Mutational analysis of a nanobody designed against a Triparma leucine-rich repeat protein

The starting design is a 115-residue nanobody (VHH) that sits on a patch of loops in a leucine-rich repeat domain-containing protein from Triparma. All structures, and the effect of every mutation, are computed predictions rather than measurements. Residues are numbered sequentially along each chain, not by an antibody scheme.

Target sequence, possibly a single domain of the protein: MRQVTKVVFLLNITKFGDCACMYAVNLVVVDIPEGITIIGGASFAGCSSLKEIKFPKSLTSIGSNSFDFCSSLEKVDLLHTNVRVLDGRAFRECTSLREMKVPDSLQEFGTDVFYNCSKLVPSDIDKKDNEAVVAYLRSIQ

Starting nanobody: QLQLVESGGGLVQAGGSMRLSCAASRNIILIPVGWHRQAPGKQRELVAKIFNTITSYADSVKGRFTISRDNTKNTVYLQMNSLKVEDTAVYYCAAEDYFDGREYWGQGTQVTVSS

Modelled complex:
């Protein structure tokens, strides 16, 4: 497990489980298969080498802390998904995140979704204001 | 289920140093632990956070404060250097247990920085 750099998901599941890849520090690339609708809470928390992730069109929600401390994650593309919810702290401490595309369906936020995403928005956008962050992201995509 | 006990606070002169300790009642290696502070009349703010070896800091303390952990003692530390009067606050240790979804807080330790 400590040498895992890629995860292959089985078909026929609809939720990627809570804490499933927590602290997988060697995980670099993840391709979440079609049919997954929910990324569970803390599922990739502490994946400090994760650089690339692809989301399925079926995705509707990202659970609390799912990408907490994903300090190498640079880009997140949700544009082609049905995501409605980014739950609390979902991208907290994504300190390298510089590009994020969001779908029209996104309308619900937990607290501190983008806390300490220091490269994601200009300094005049309050990163604690999830709606302001998302409005900015929509304006440039 | 998880108890946190802060220690190490007290009175210190501006420019001085102090180390806070947060002792946990069980293993915290897979649990984010943070230091928060609350000055009189102000909202509580996150100061520093550690998840295993990954650390982060509020802008106001970067370069002056260092968070670390000793897993053999289930203890998280906050080393505070170059202290300023505005660092005066009650400092709280908090842990976010991803497995039960709960936050756990210590009772706090007073830090007073005098000019």
């Amino acid at each position: 497990m400590r040498q895992v750099t890629k995860v292959v998901f089985l078909l026929n599941i609809t939720k990627f489980g809570d804490c499933a890849c927590m602290y997988a520090v060697n995980l670099v690339v993840v391709d979440i298969p079609e049919g997954i609708t929910i990324i569970g809470g803390a599922s990739f928390a502490g994946c400090s080498s994760l650089k690339e992730i692809k989301f399925p069109k079926s995705l509707t929600s990202i659970g609390s802390n799912s990408f907490d401390f994903c300090s190498s994650l640079e880009k997140v593309d949700l544009l082609h998904t049905n995501v409605r919810v980014l739950d609390g702290r979902a991208f907290r401490e994504c300190t390298s995140l510089r590009e994020m595309k969001v779908p029209d369906s996104l309308q619900e936020f937990g607290t501190d979704v983008f806390y300490n995403c220091s490269k994601l928005v200009p300094s005049d956008i309050d990163k604690k204001d999830n709606e302001a962050v998302v409005a900015y992201l929509r304006s440039i995509q | 289920q998880l108890q946190l006990v802060e220690s190490g606070g007290g009175l210190v002169q501006a420019g001085g140093s102090m180390r806070l300790s947060c002792a946990a009642s069980r293993n915290i290696i897979l649990i984010p632990v943070g230091w928060h502070r609350q000055a009189p009349g102000k909202q509580r703010e996150l100061v520093a956070k550690i998840f295993n070896t990954i650390t982060s800091y509020a802008d106001s303390v970067k370069g002056r404060f260092t968070i670390s952990r000793d897993n053999t003692k289930n203890t998280v530390y906050l080393q505070m250097n170059s202290l300023k009067v505005e660092d005066t606050a009650v400092y709280y240790c908090a842990a976010e247990d991803y497995f039960d979804g709960r936050e756990y807080w210590g009772q706090g330790t007073q830090v007073t920085v005098s000019s």

In the binder's CDR3, Y98 lies against target M22, A42, A45, N65 and D68, with F99 beside it and E96 facing target R89 and R92. In CDR2, F51 covers target M22, A45, G46 and F69, while K49 and I54 also meet F69. Binder N52 and S56 hydrogen-bond to target Y23 and E93, respectively. L30 of CDR1 rests on target M22 and Y23, and framework L46 on target Y115. Each mutant is compared with the working design, the best so far, which is initially this starting sequence.

1. Carrying E96Y/Y98H, the binder is predicted to bind worse than the working design. Binder E96 forms salt bridges with target R89 and R92, which a neutral tyrosine cannot reproduce. Histidine is shorter than Y98 and may not match its packing or its hydrogen bond to target D68. The mutant has no reliable pose, so both explanations are inferences, and neither mutation can be blamed alone.

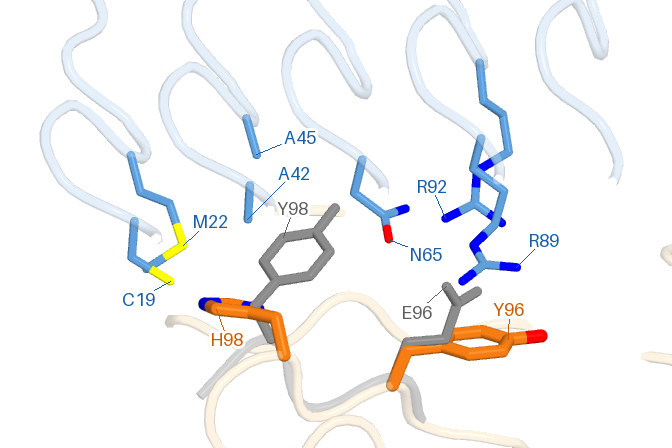
E96Y/Y98H laid onto the earlier pose, with old side chains in gray, new ones in orange, and target residues including M22, N65, R89 and R92 in blue. These views use one predicted model apiece and draw its polar contacts as dashes; the text counts only contacts that most of the models share.

2. With S56Y, predicted affinity for the target worsens. In the working design, the small hydroxyl side chain of S56 in CDR2 hydrogen-bonds to target E93. Tyrosine also has a hydroxyl, but holds it much farther out on a rigid ring. Its placement is uncertain, though it plausibly overshoots E93 or crowds the neighboring surface.

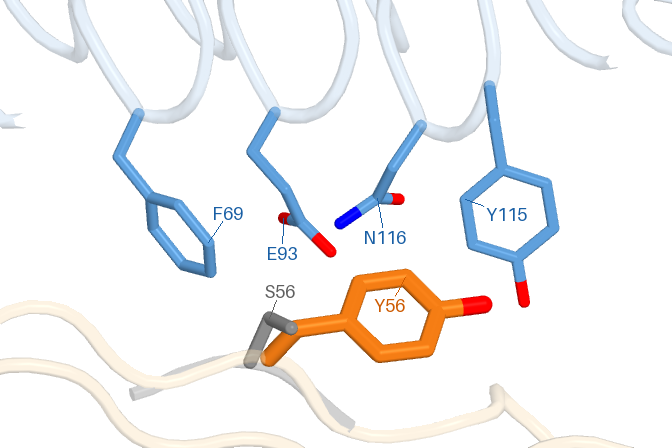
S56Y laid onto the earlier pose, with target F69, E93, Y115 and N116.

3. Carrying N52Q, the binder is expected to attach about as firmly as the working design. Glutamine keeps the amide of this CDR2 asparagine on a longer arm, and both residues pack against target Y23 and hydrogen-bond to it. Binder P32 also picks up a contact with target F69, without evident benefit. The working design stays unchanged.

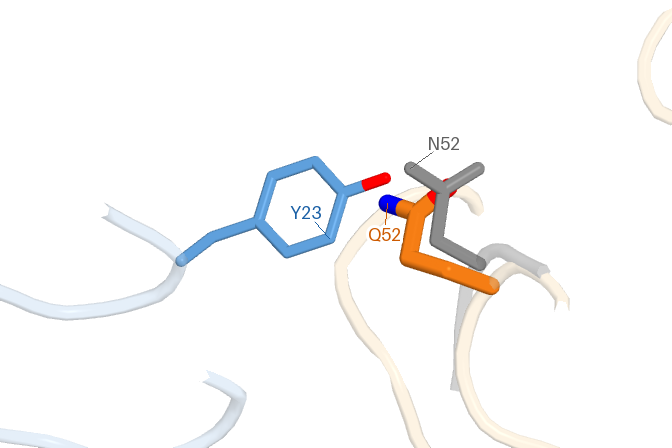
N52Q beside target Y23.

4. Introducing Y98N gives looser predicted binding. The tyrosine ring spans target M22, A42, A45 and N65, and the residue also packs against and hydrogen-bonds to D68. Small alanines leave room for a broad side chain to lie close to the target. Asparagine, whose contacts cannot be assigned here, is probably too short and polar to cover that surface.

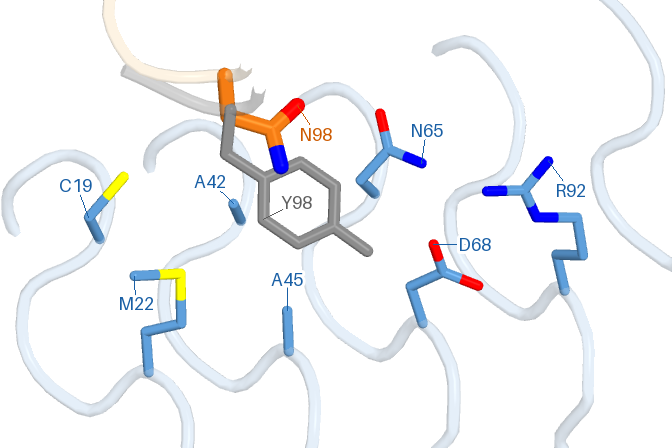
Y98N laid onto the earlier pose, with target residues including M22, A42, A45, N65 and D68.

5. The E96W mutant underperforms the working design in predicted binding. A bulky, neutral indole replaces the carboxylate that pairs with target R89 and R92, and no dependable pose emerges. Binder E96 also lies near the like-charged target D68, but any relief from that repulsion appears insufficient. Either the lost salt bridges or the added bulk could account for the decline.

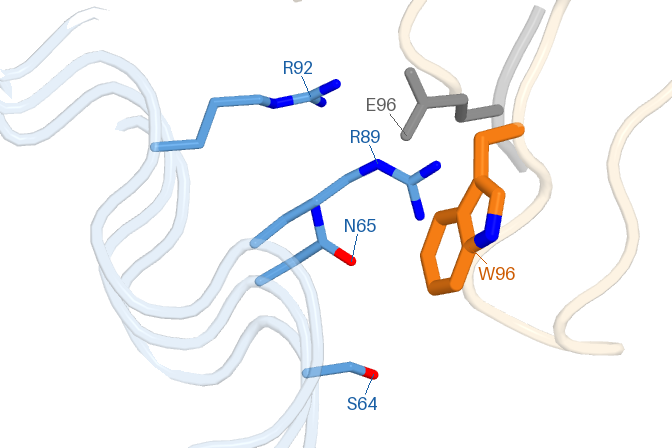
E96W with target S64, N65, R89 and R92.

6. For N52M, computed affinity declines from that of the working design. Binder N52 both touches target Y23 and hydrogen-bonds to it, whereas the position of the methionine is unresolved. Methionine is similar in size to the glutamine tolerated in mutant 3 but lacks its amide. The comparison suggests that polarity matters more than exact length here.

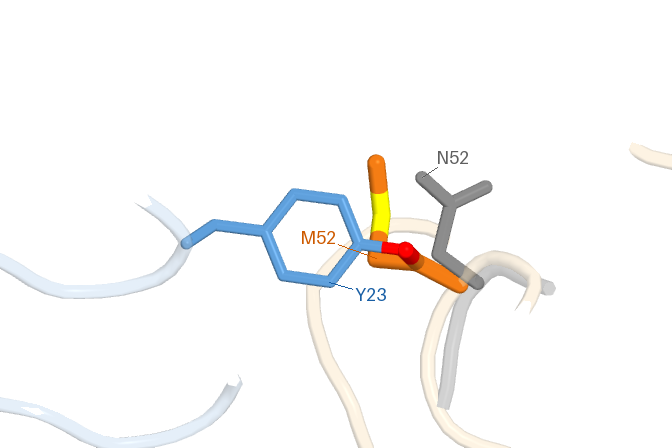
N52M beside target Y23.

7. Carrying P32V/T53D, the binder is predicted to bind better than the working design. P32 in CDR1 has no consistent contact with the target, while V32 packs against target F69, a suitable partner for a small hydrophobic side chain. In CDR2, T53 only grazes target Y23, and D53 makes no stable contact in this model. The new packing is a plausible source of the gain, but removing a proline or adding a charge could also matter, and neither mutation is tested alone. Both are carried forward.

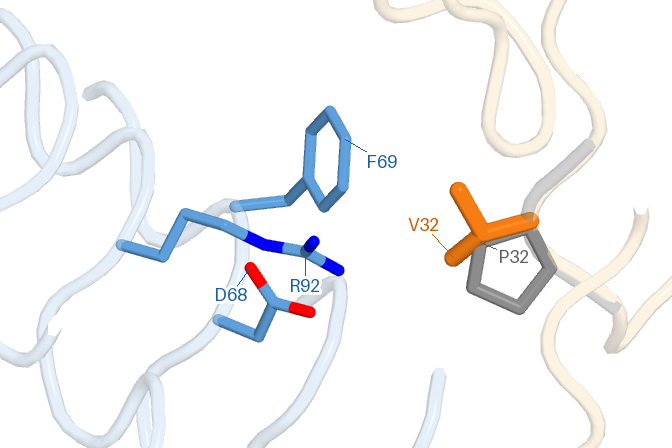
P32V with target D68, F69 and R92.

8. With Y98F/F99I, predicted affinity worsens greatly. Phenylalanine keeps the ring of binder Y98 but drops the hydroxyl, presumably along with the hydrogen bond to target D68. Isoleucine puts a branched side chain where F99 lies on target C19 and M22. The mutant cannot be placed with confidence, and the share of each mutation in the loss is unknown.

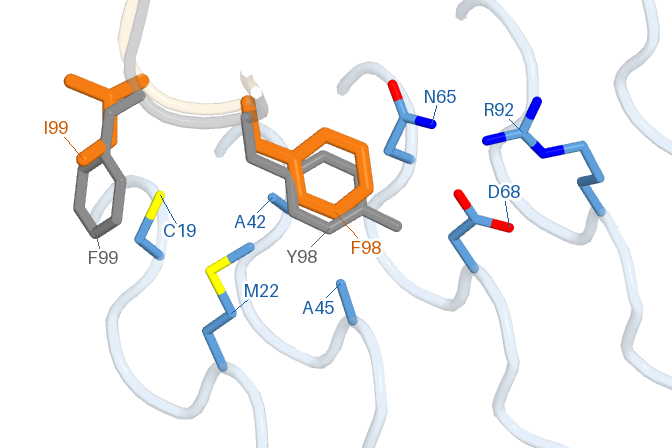
Y98F/F99I with target residues including C19, M22, A45 and D68.

9. Carrying I54L, the binder is expected to attach far more firmly. I54 in CDR2 contacts target S48 and F69, and L54 keeps these while also reaching Y23 and G46. The two side chains are the same size, but leucine branches farther from the backbone, which seems to fit the surface between the target's aromatic rings better. The gain comes even though binder N52 loses its hydrogen bond to Y23. I54L joins the working design.

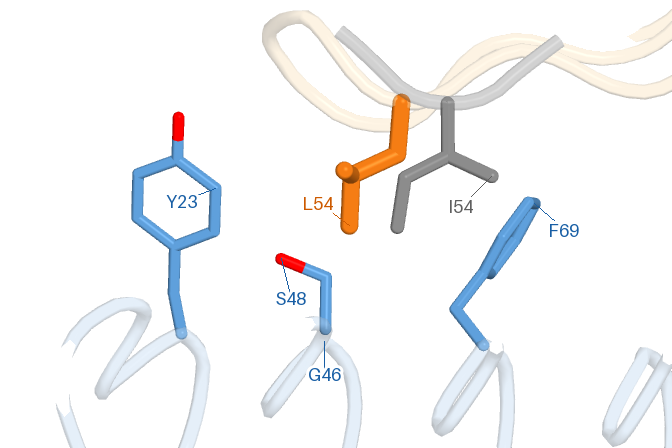
I54L with target Y23, G46, S48 and F69.

10. Introducing Y98N into the updated working design gives much looser predicted binding. Binder Y98 still covers the patch around target A42 and A45 and hydrogen-bonds to D68, and the asparagine again has no trustworthy placement. The agreement with mutant 4 suggests that the improvements elsewhere in the binder do not make this tyrosine dispensable.

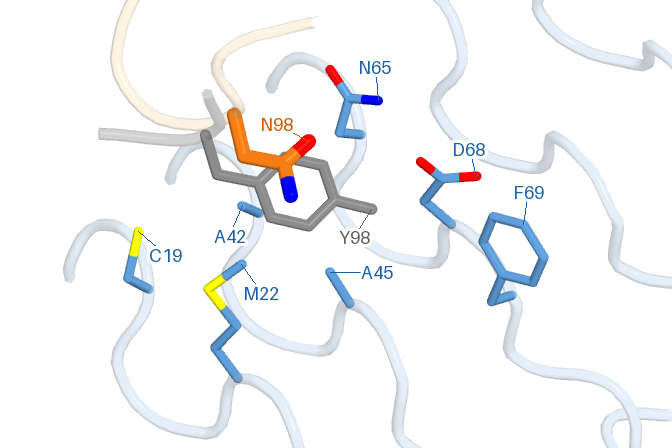
Y98N with target residues including M22, A42, A45, N65 and D68.

11. The T55S/Y98N mutant falls far short of the working design in predicted binding. T55 in CDR2 makes only glancing contact with target F69, and serine removes just a methyl group. Neither new side chain can be located reliably. Because Y98N alone causes a large decline in this background, losing the tyrosine's contacts is a sufficient explanation, and the effect of T55S remains unknown.

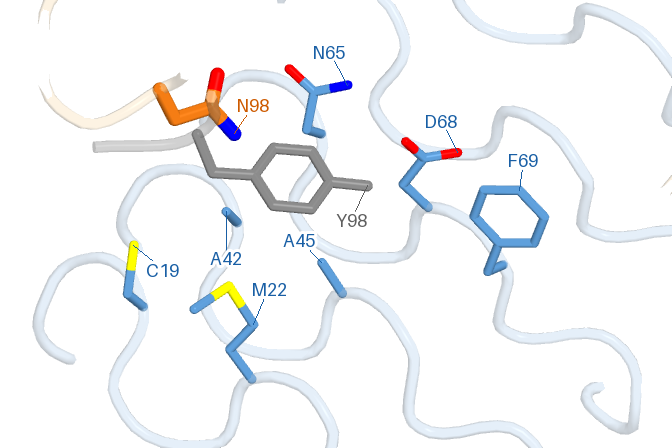
Y98N of the double mutant laid onto the earlier pose, with target residues including M22, A45, D68 and F69.

12. For N52Q, now made alongside P32V/T53D/I54L, computed affinity improves over the working design. Both asparagine and glutamine lean on target Y23 without a hydrogen bond, and binder V32 loses its contact with target F69, so these contacts do not explain the gain. The same mutation is neutral in mutant 3. Its value therefore depends on the rest of the sequence, possibly on the altered neighbors at positions 53 and 54. N52Q is carried forward.

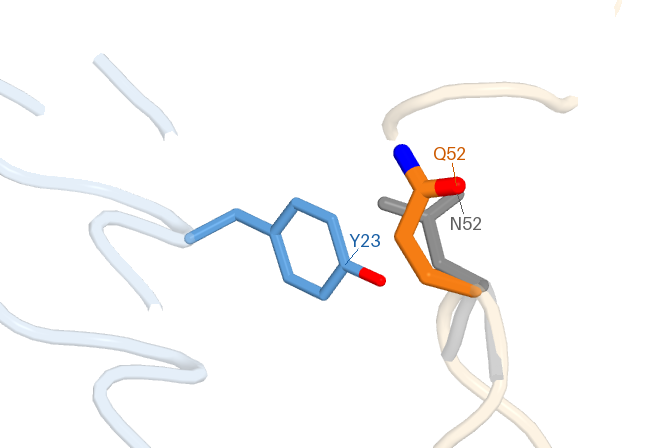
N52Q and target Y23.

13. Carrying E96Q/F99W, the binder is predicted to bind far worse than the working design. At this stage binder E96 keeps its salt bridge to target R92, though no longer to R89. Glutamine preserves its approximate shape but removes the charge, while tryptophan enlarges the ring that meets target C19 and M22. The resulting pose is uncertain. A need for negative charge at position 96 would fit mutants 1 and 5 as well, but F99W may contribute.

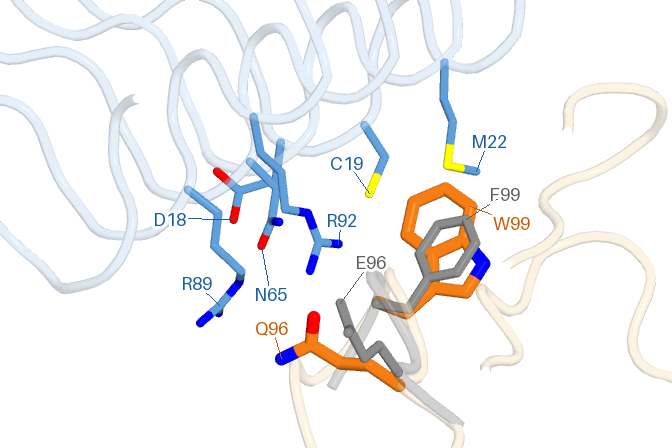
E96Q/F99W laid onto the earlier pose, with target residues including C19, M22, R89 and R92.

14. With D53W/F99V, predicted affinity drops sharply. In the working design, binder D53 now hydrogen-bonds to target Y23, and F99 rests on target C19 and M22. Neither W53 nor V99 holds a lasting contact with the target. Binder L54 also loses touch with Y23, although V32 regains target F69. Disruption around Y23 is a plausible cause, but it cannot be separated from the change at position 99.

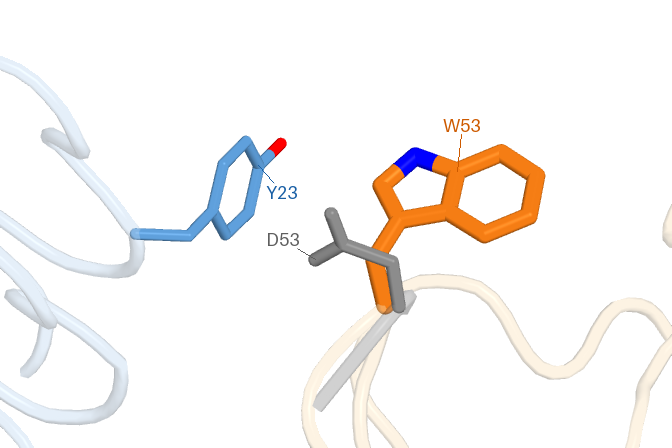
D53W beside target Y23.

15. Carrying F51W, the binder is expected to attach far less firmly. F51 in CDR2 now sits among target M22, Y23, G46 and F69. Tryptophan keeps all of these contacts and adds A45, while binder L54 loses its contact with target S48. The larger ring may strain a snug fit and shift the nearby leucine, so touching more of the target need not mean fitting it better.

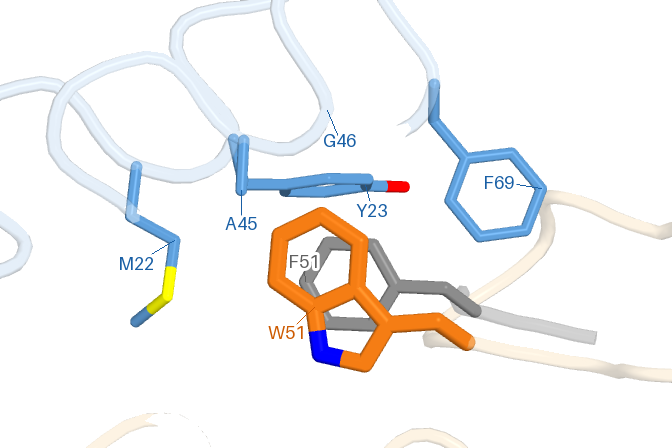
F51W with target M22, Y23, A45, G46 and F69.

16. Introducing F99R leaves predicted binding about level with the working design. Arginine gives up the phenylalanine's packing against target C19 and M22 and only brushes C19. That packing therefore seems dispensable, or is offset in a way the contacts do not show. This points toward the partner mutations in mutants 8, 13 and 14, although isoleucine, tryptophan and valine could each carry their own cost at position 99. F99R is not adopted.

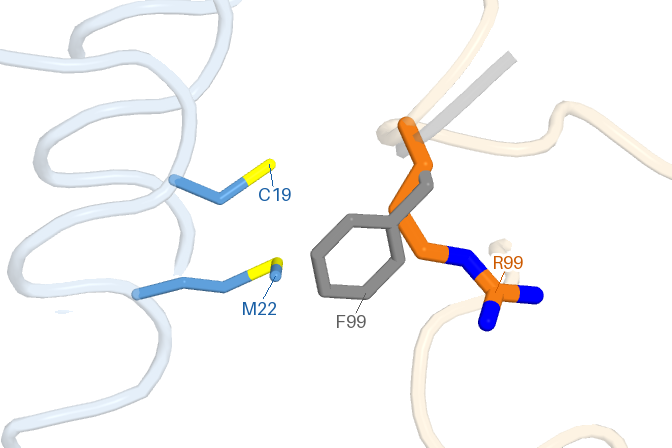
F99R with target C19 and M22.

The best design overall is mutant 12, which carries P32V/N52Q/T53D/I54L. It is predicted to bind far better than the starting design, and its interface is modelled with confidence.

Final nanobody: QLQLVESGGGLVQAGGSMRLSCAASRNIILIVVGWHRQAPGKQRELVAKIFQDLTSYADSVKGRFTISRDNTKNTVYLQMNSLKVEDTAVYYCAAEDYFDGREYWGQGTQVTVSS

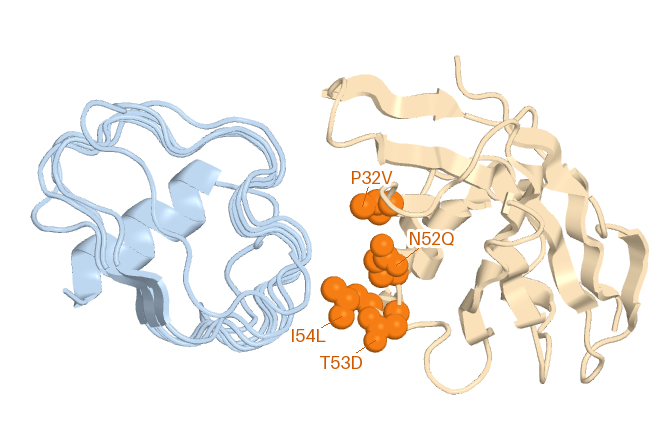
The final complex, with the target in pale blue, the binder in pale orange, and the side chains changed by P32V/N52Q/T53D/I54L as orange spheres.

Against this target, the predictions favor a CDR3 with tyrosine at position 98, covering target M22, A42, A45 and N65 and hydrogen-bonding to D68, and glutamate at position 96, paired with target R92. In CDR2 they favor closely fitted hydrophobic side chains, phenylalanine at 51 and leucine at 54, on the surface formed by target Y23, G46 and F69. Polar residues suit the surrounding positions: binder Q52 and D53 meet target Y23, and the small S56 hydrogen-bonds to target E93 and N116. Binder K49, which forms a salt bridge with E93 in the final model, is untested, as are L30 and L46. V32 and D53 are supported only as a pair, and position 99 tolerates arginine.

The predictions disfavor shrinking Y98 to a small polar residue, replacing E96 with a bulky neutral one, enlarging F51 or S56, and exchanging the amide at 52 for methionine. Their clearest gains come from modest changes of shape and length in CDR2, made with Y98, E96 and F51 left in place.